# Side-chain swaps in a nanobody against a CENP-V/GFA protein

The target is a CENP-V/GFA domain-containing protein from Gammaproteobacteria.

Target sequence: MYASCLCGQVKLVIKTAFISSSICHCQQCQKSHGAASAAYGVALKSEVEWLSGKKRVRKFASSERVRRGFCKDCGTNIYFYHKDHPNHLDIPLAILDTKPNLTPQCHIFVDSKVGWDPILDDLPQHAQSC

Starting nanobody, numbered sequentially along the chain: ELQLVESGGGLVQAGGSLTVSCAASGRTEEIFYMAWSRQAPGKERELVAGINIDGRTRYADTVKGRFTISRDNAKNTLYLQMNSLKPEDTAMYYCAADELGPPTNVEDYDYWGQGTQVTVSG

Predicted starting complex, target first:
Amino acid sequence: MYASCLCGQVKLVIKTAFISSSICHCQQCQKSHGAASAAYGVALKSEVEWLSGKKRVRKFASSERVRRGFCKDCGTNIYFYHKDHPNHLDIPLAILDTKPNLTPQCHIFVDSKVGWDPILDDLPQHAQSC
Amino acid sequence: ELQLVESGGGLVQAGGSLTVSCAASGRTEEIFYMAWSRQAPGKERELVAGINIDGRTRYADTVKGRFTISRDNAKNTLYLQMNSLKPEDTAMYYCAADELGPPTNVEDYDYWGQGTQVTVSG
């Protein structure tokens, strides 16, 4: 699966299928993406190859254990990383240039869900992770 | 702040062996991938070997079978055992570390050491 940022400077390939996928409704995801929620695929970090523009990715600590990377030139969110899962890198499905090989299986952190964008699918809903 | 310090370089005869090491200090818990690169005079920097946190390795074709990369996660130390050294192995050897994994471009690693010189005579 290929992914890129809006300006095209950051390019990466995910060599294997996502091991899981979810739609996150937590407030950090809402603020980071400027959106009601964010859909992620969990990749093995060892199976991600940075094709170009890795030096253009800035990270910040959204909490003690979480790092979020974004393109410094266009602001596109590239990854979510949690220190408790050192071989996981969560990729927003929306930055994929190819169809995802796994789509969301559940909604997570739904207690923080916005009131103006109702969930209309039949996927399981969790207060925390699946 | 993550710092990388290489040591163990020196002069060695062709056919000989040498081990270089790299000590990591600071925010070492964020390291995912470590590597050795080298730069000979008048040449571009090239990847020599790399290793991720689970011990999976890769090698440049020019060093396969002669060089062994290893890491001690408890000591935050990276090693390169170089055997059957040749004059073309003469280079400045650089330790590198990355939080996201190996970039395709060798120059794009997050952190670099100062280098240690390896000179192979004969």

All structures and outcomes here come from computed predictions, and none has been measured.

## E107L and D108I

Swapping E107L and D108I together in the binder's CDR3 loop is expected to reduce affinity. In the starting design, D108 hydrogen-bonds through its backbone to target K54 and rests against target K55, which E107 only grazes. The variant has no reliable pose, but replacing acids with hydrocarbon beside these lysines plausibly costs electrostatic attraction.

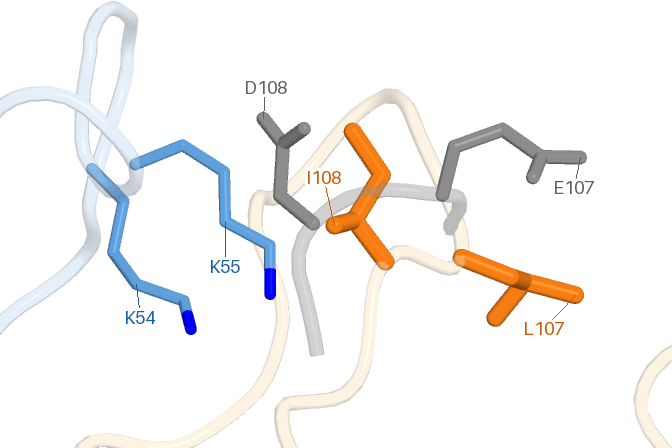
E107L and D108I near target K54 and K55, with old side chains in gray, new ones in orange and target residues in blue. The close-ups each come from a single predicted structure, whose polar contacts are dashed; a bond that most other predictions lack is treated as absent in the text.

## D110E

With D110E in CDR3, predicted binding is essentially unchanged. D110 forms a salt bridge with target K54, whereas the longer glutamate pairs with target K59. Binder E30 loses its own bridge to K59, and binder D108 its hydrogen bond to K54. The rearrangement brings no net gain, so D110 stays.

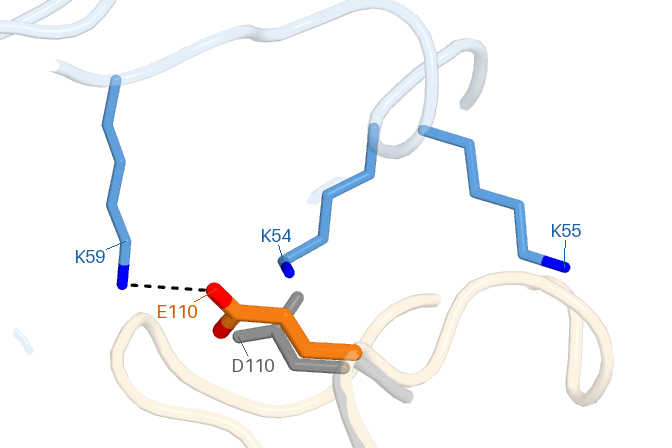
D110E with target K54, K55 and K59.

## Y109W

The CDR3 swap Y109W leaves predicted affinity about where it was. Either residue hydrogen-bonds to target K55 through its backbone, which probably explains why a larger ring matters little. Y109 is retained.

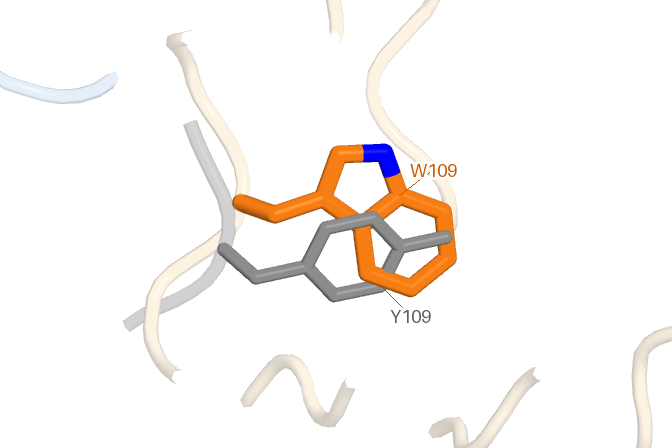
Y109W, with no target residue near enough to be drawn.

## F32H and E99Y

A variant with F32H in CDR1 and E99Y in CDR3 is predicted to bind more weakly. F32 lies against target K45, S46 and N87, while E99 makes a backbone hydrogen bond to K45 and a salt bridge with target K59. The new contacts cannot be modelled with confidence. The more polar ring, the lost charge or both could be responsible.

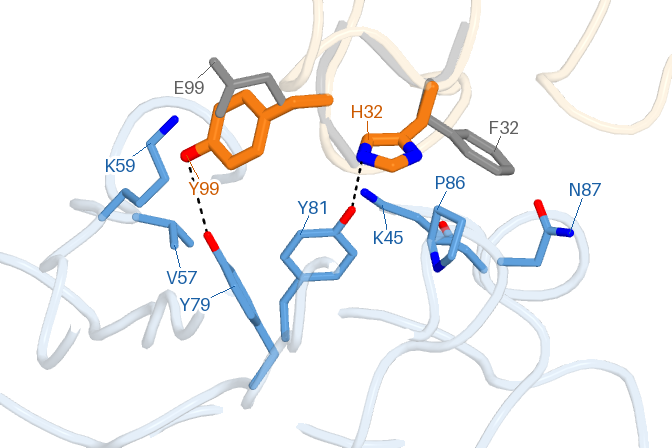
F32H and E99Y among target residues including K45, K59, Y79 and N87.

## F32Q and L100V

Combining F32Q with L100V in CDR3 is predicted to destabilize the complex. L100 nestles against target W50, K54 and Y79. Valine may be too short to fill that space, and glutamine lacks the flat nonpolar face of F32. With an uncertain pose and both swaps made at once, their effects cannot be separated.

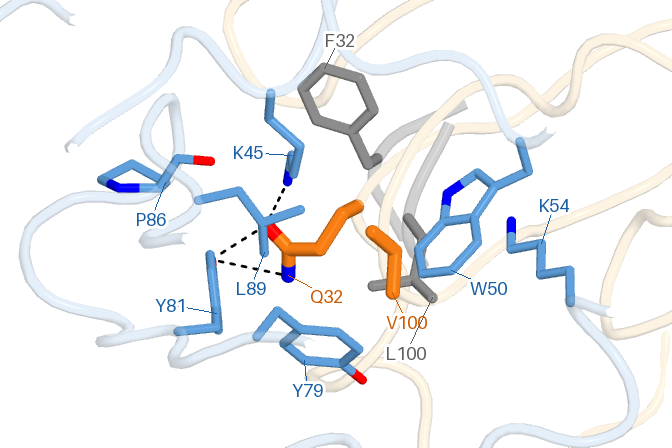
F32Q and L100V with target residues including K45, W50, K54 and Y79.

## E30D

Shortening a CDR1 acid with E30D has no clear effect on predicted binding. E30 forms salt bridges with target K59, R67 and K83, and aspartate keeps only the link to K83. The lost bridges seem to contribute little, as is common for charge pairs that compete with water. The starting sequence remains the best design so far.

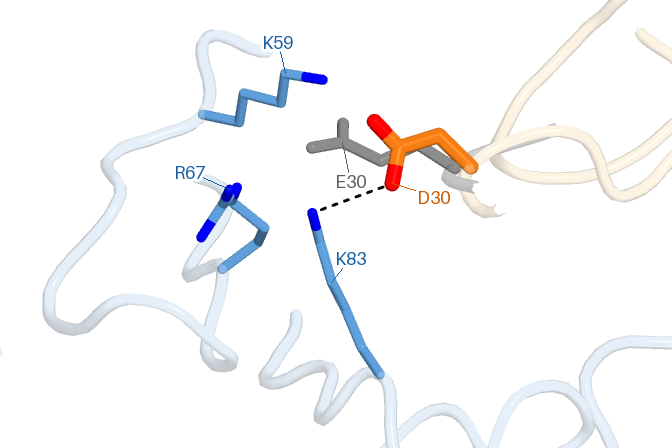
E30D beside target K59, R67 and K83.

## P103F

With P103F in CDR3, the nanobody is predicted to bind far more tightly. Proline touches only target K54, whereas phenylalanine also reaches target W50. Covering the tryptophan ring and the hydrocarbon stem of the lysine is a likely source of the gain.

Elsewhere, binder R58 gains a salt bridge with target E49, and binder E99 and L100 settle against target K59 and L89, respectively. Binder E30 loses its salt bridges, again suggesting that they are dispensable. P103F is carried forward.

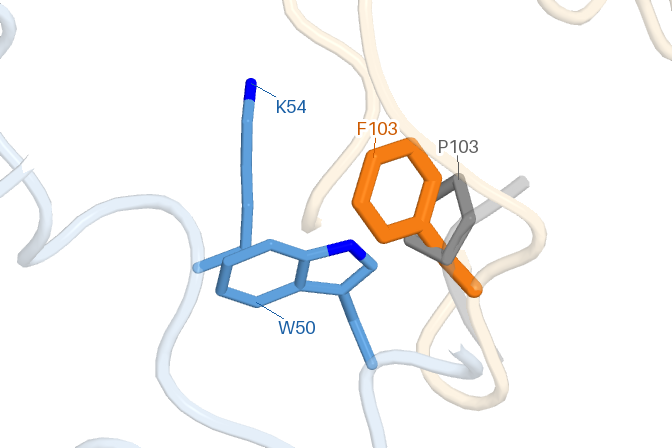
P103F with target W50 and K54.

## D54Y

Adding D54Y in the binder's CDR2 is expected to enhance affinity. The aspartate scarcely reaches target S46, but tyrosine lies against both S46 and target N87, so the ring probably fills unused space. Binder E107 also gains a salt bridge with target K55, and binder D108 a hydrogen bond to the backbone of target G53. The best design so far now carries D54Y and P103F.

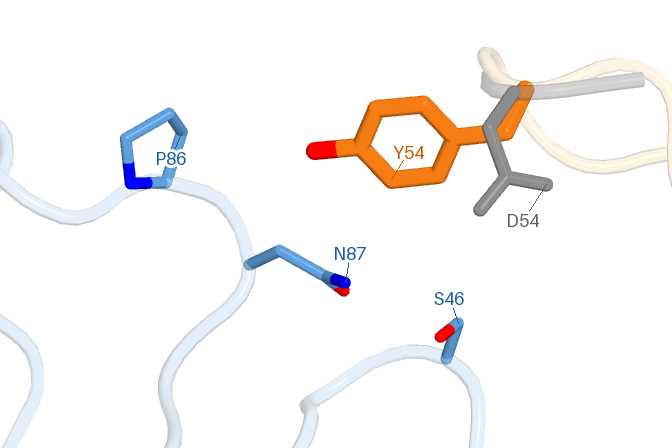
Binder swap D54Y near target S46, P86 and N87.

## E99D

Predicted binding is about the same after E99D. Aspartate keeps the backbone hydrogen bond to target K45 and the salt bridge with target K59, giving up only the close packing against K59. Charge may matter more than length here. E99 stays.

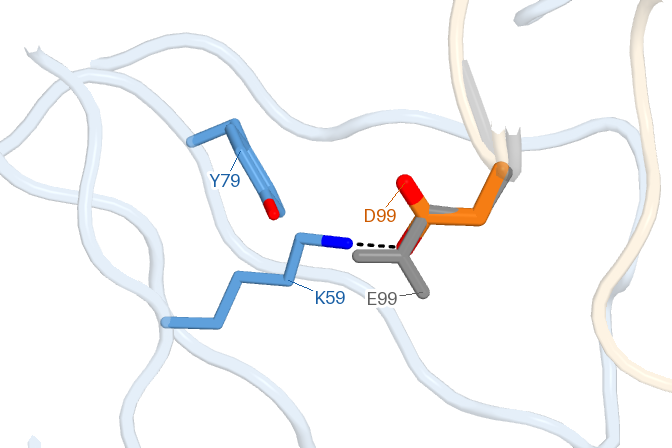
E99D with target K59 and Y79.

## D98Y

The CDR3 swap D98Y is predicted to destabilize the complex severely. D98 forms a salt bridge with target K54, which a neutral tyrosine cannot replace. The ring might also crowd the loop, although no dependable pose emerges to check either idea.

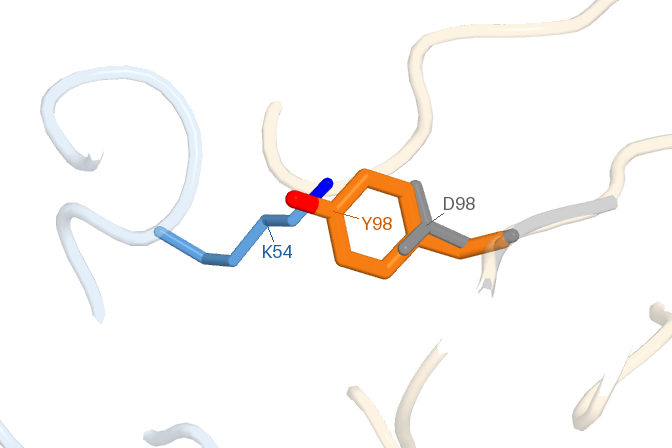
D98Y near target K54, with the variant laid onto the earlier design's pose.

## G101L

Predicted binding is much weaker with G101L in CDR3. Glycine only brushes target K45, V48 and W50, and the leucine variant cannot be placed with confidence. Sparse contact need not mean spare room: glycine may permit a close approach or a backbone bend that leucine cannot.

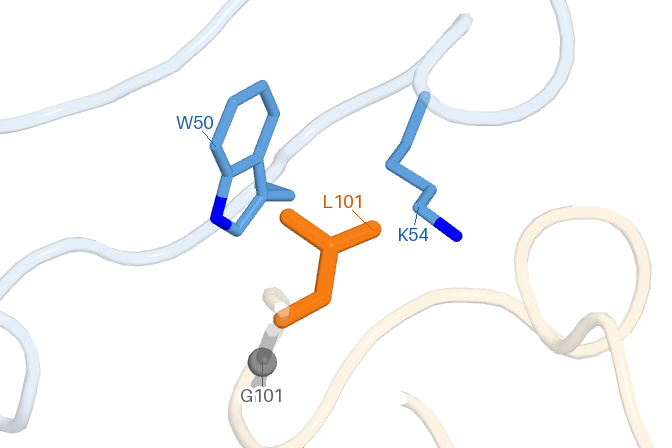
G101L near target W50 and K54, with the variant laid onto the earlier design's pose.

## R58K

Making R58K in the binder's CDR2 leaves predicted binding effectively unchanged. Lysine preserves the salt bridge with target E49, although binder T104 loses its hydrogen bond to that glutamate. Either positive side chain appears to serve, and R58 is kept.

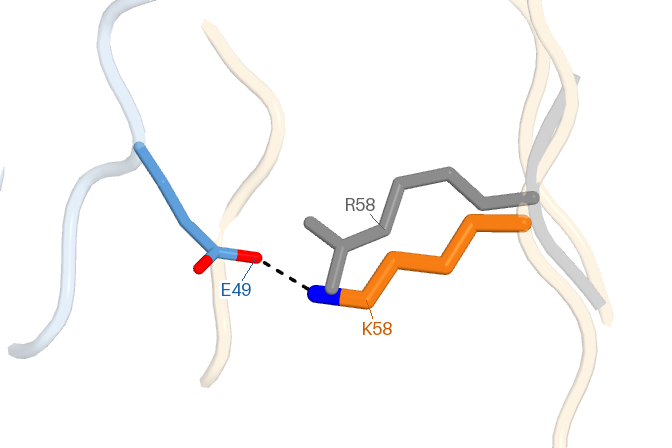
Binder swap R58K beside target E49.

## F103L and T104Y

Together, F103L and T104Y are predicted to stabilize the complex. Leucine maintains the contacts with target W50 and K54. Like threonine, Y104 hydrogen-bonds to target E49, pairs backbone to backbone with W50 and touches target L51, but it also lies against E49 and W50. Wider coverage of this strand may help, though neither swap is tested alone.

Meanwhile, binder Y54 trades packing against target N87 for a hydrogen bond, binder D98 and D108 gain packing against target K54 and G53, respectively, and binder E107 loses its salt bridge with target K55. Both swaps join D54Y in the best design so far.

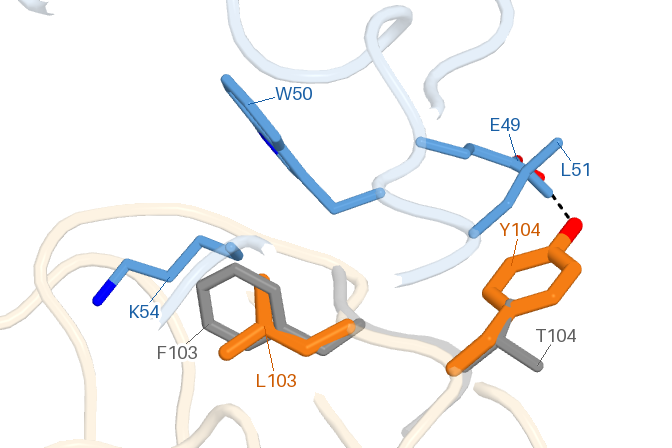
F103L and T104Y with target E49, W50, L51 and K54.

## F32K

F32K is expected to reduce affinity sharply. The phenylalanine rests on target K45 and S46, and the lysine variant yields no trustworthy pose. Repulsion from K45 may contribute. Every variant that puts a more polar residue here fares worse, consistent with a need for nonpolar packing, but only this one isolates the position.

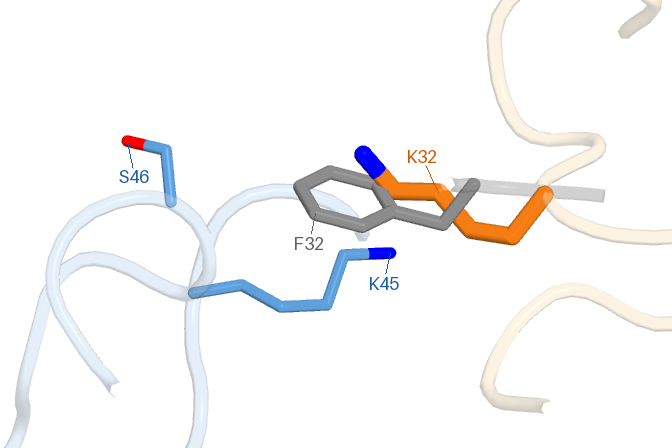
F32K beside target K45 and S46.

## G101L alongside L103 and Y104

When G101L is made in the updated loop, predicted binding is greatly reduced. Glycine's light contacts with target K45, V48 and W50 give way to leucine packing against target K54, V57, K59 and Y79, with the binder in a different pose. That shift suggests the original arrangement cannot accommodate leucine. G101 stays.

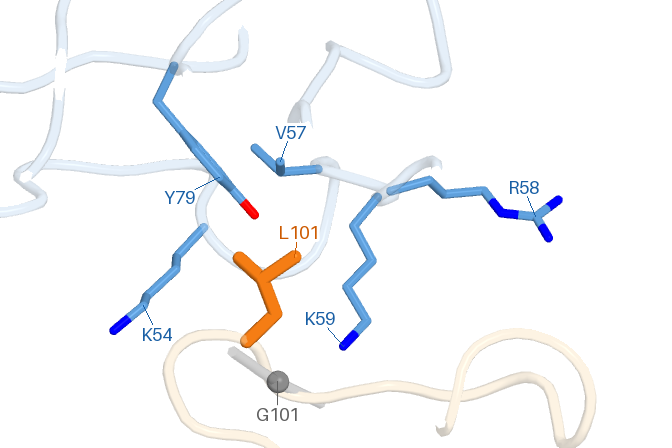
G101L with target residues including K54, V57, K59 and Y79, with the old binder laid onto the new pose.

## L100Y

The L100Y variant is predicted to bind far more weakly. Leucine fits among target W50, K54, Y79 and L89. Tyrosine keeps W50 and Y79, adds target K45 and hydrogen-bonds to Y79, but loses K54 and L89. Binder D108 also gains a backbone hydrogen bond to K54. The added hydrogen bonds apparently cannot make up for leucine's nonpolar fit, so L100 remains.

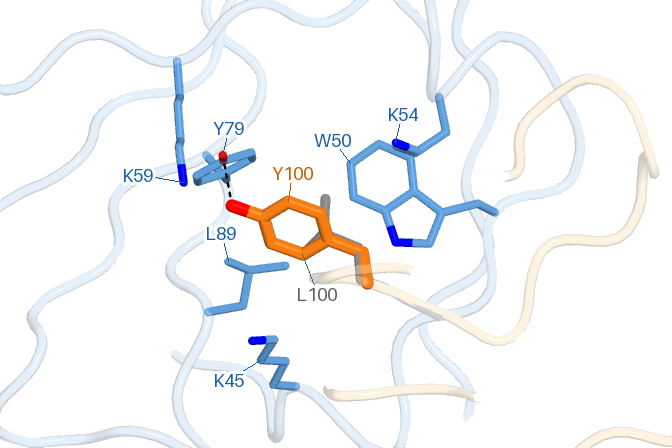
L100Y among target K45, W50, K54, K59, Y79 and L89.

## R56V and L103P

Pairing R56V in CDR2 with L103P makes predicted binding much weaker. Valine loses arginine's salt bridge with target E47 and finds no lasting contact, while proline keeps target K54 but no longer reaches W50. Binder P102 loses its packing against target E49 and its backbone pairing with W50, and binder Y54 its hydrogen bond to target N87. Binder E30 regains bridges to target K59 and R67 without rescuing the result. The outcome fits the earlier gain from replacing proline, but R56V may share the blame. Neither swap is kept.

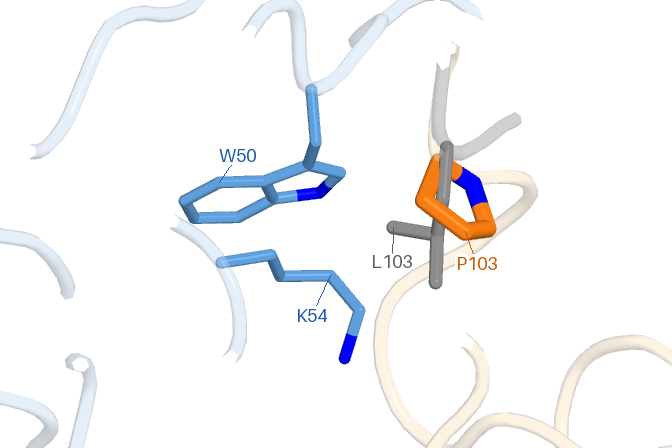
L103P with target W50 and K54.

## The best design and what this target favors

The overall best design carries D54Y, P103L and T104Y. Its interface is modelled with confidence, and it is predicted to bind far more tightly than the start.

Final sequence: ELQLVESGGGLVQAGGSLTVSCAASGRTEEIFYMAWSRQAPGKERELVAGINIYGRTRYADTVKGRFTISRDNAKNTLYLQMNSLKPEDTAMYYCAADELGPLYNVEDYDYWGQGTQVTVSG

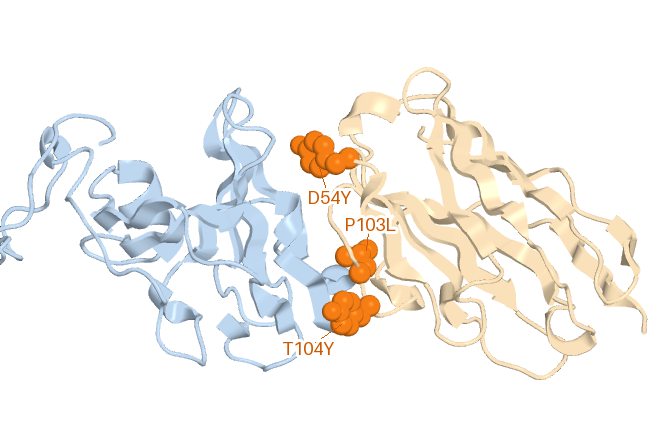
The final complex, with the target in pale blue, the binder in pale orange and the side chains changed by D54Y, P103L and T104Y as orange spheres.

The predictions favor a CDR3 that covers target W50 and K54. That means leucine at binder position 100, glycine at 101 and a sizeable hydrophobic residue at 103, with L103 plus Y104 the best pairing tried. Binder P102 and Y104 hold the loop to W50 through backbone hydrogen bonds, while the rings of binder F32 and Y54 cover the patch around target S46.

Around this core, the models favor complementary charges: acids at binder 98 and 110 for target K54, either acid at 99 for target K59, arginine or lysine at 58 for target E49, and probably arginine at 56 for target E47. Conservative swaps at binder 30, 109 and 110 offer little. The predictions argue against tyrosine at 98 or 100, leucine at 101, proline at 103, lysine and perhaps other polar residues at 32, and making 107 and 108 hydrophobic together.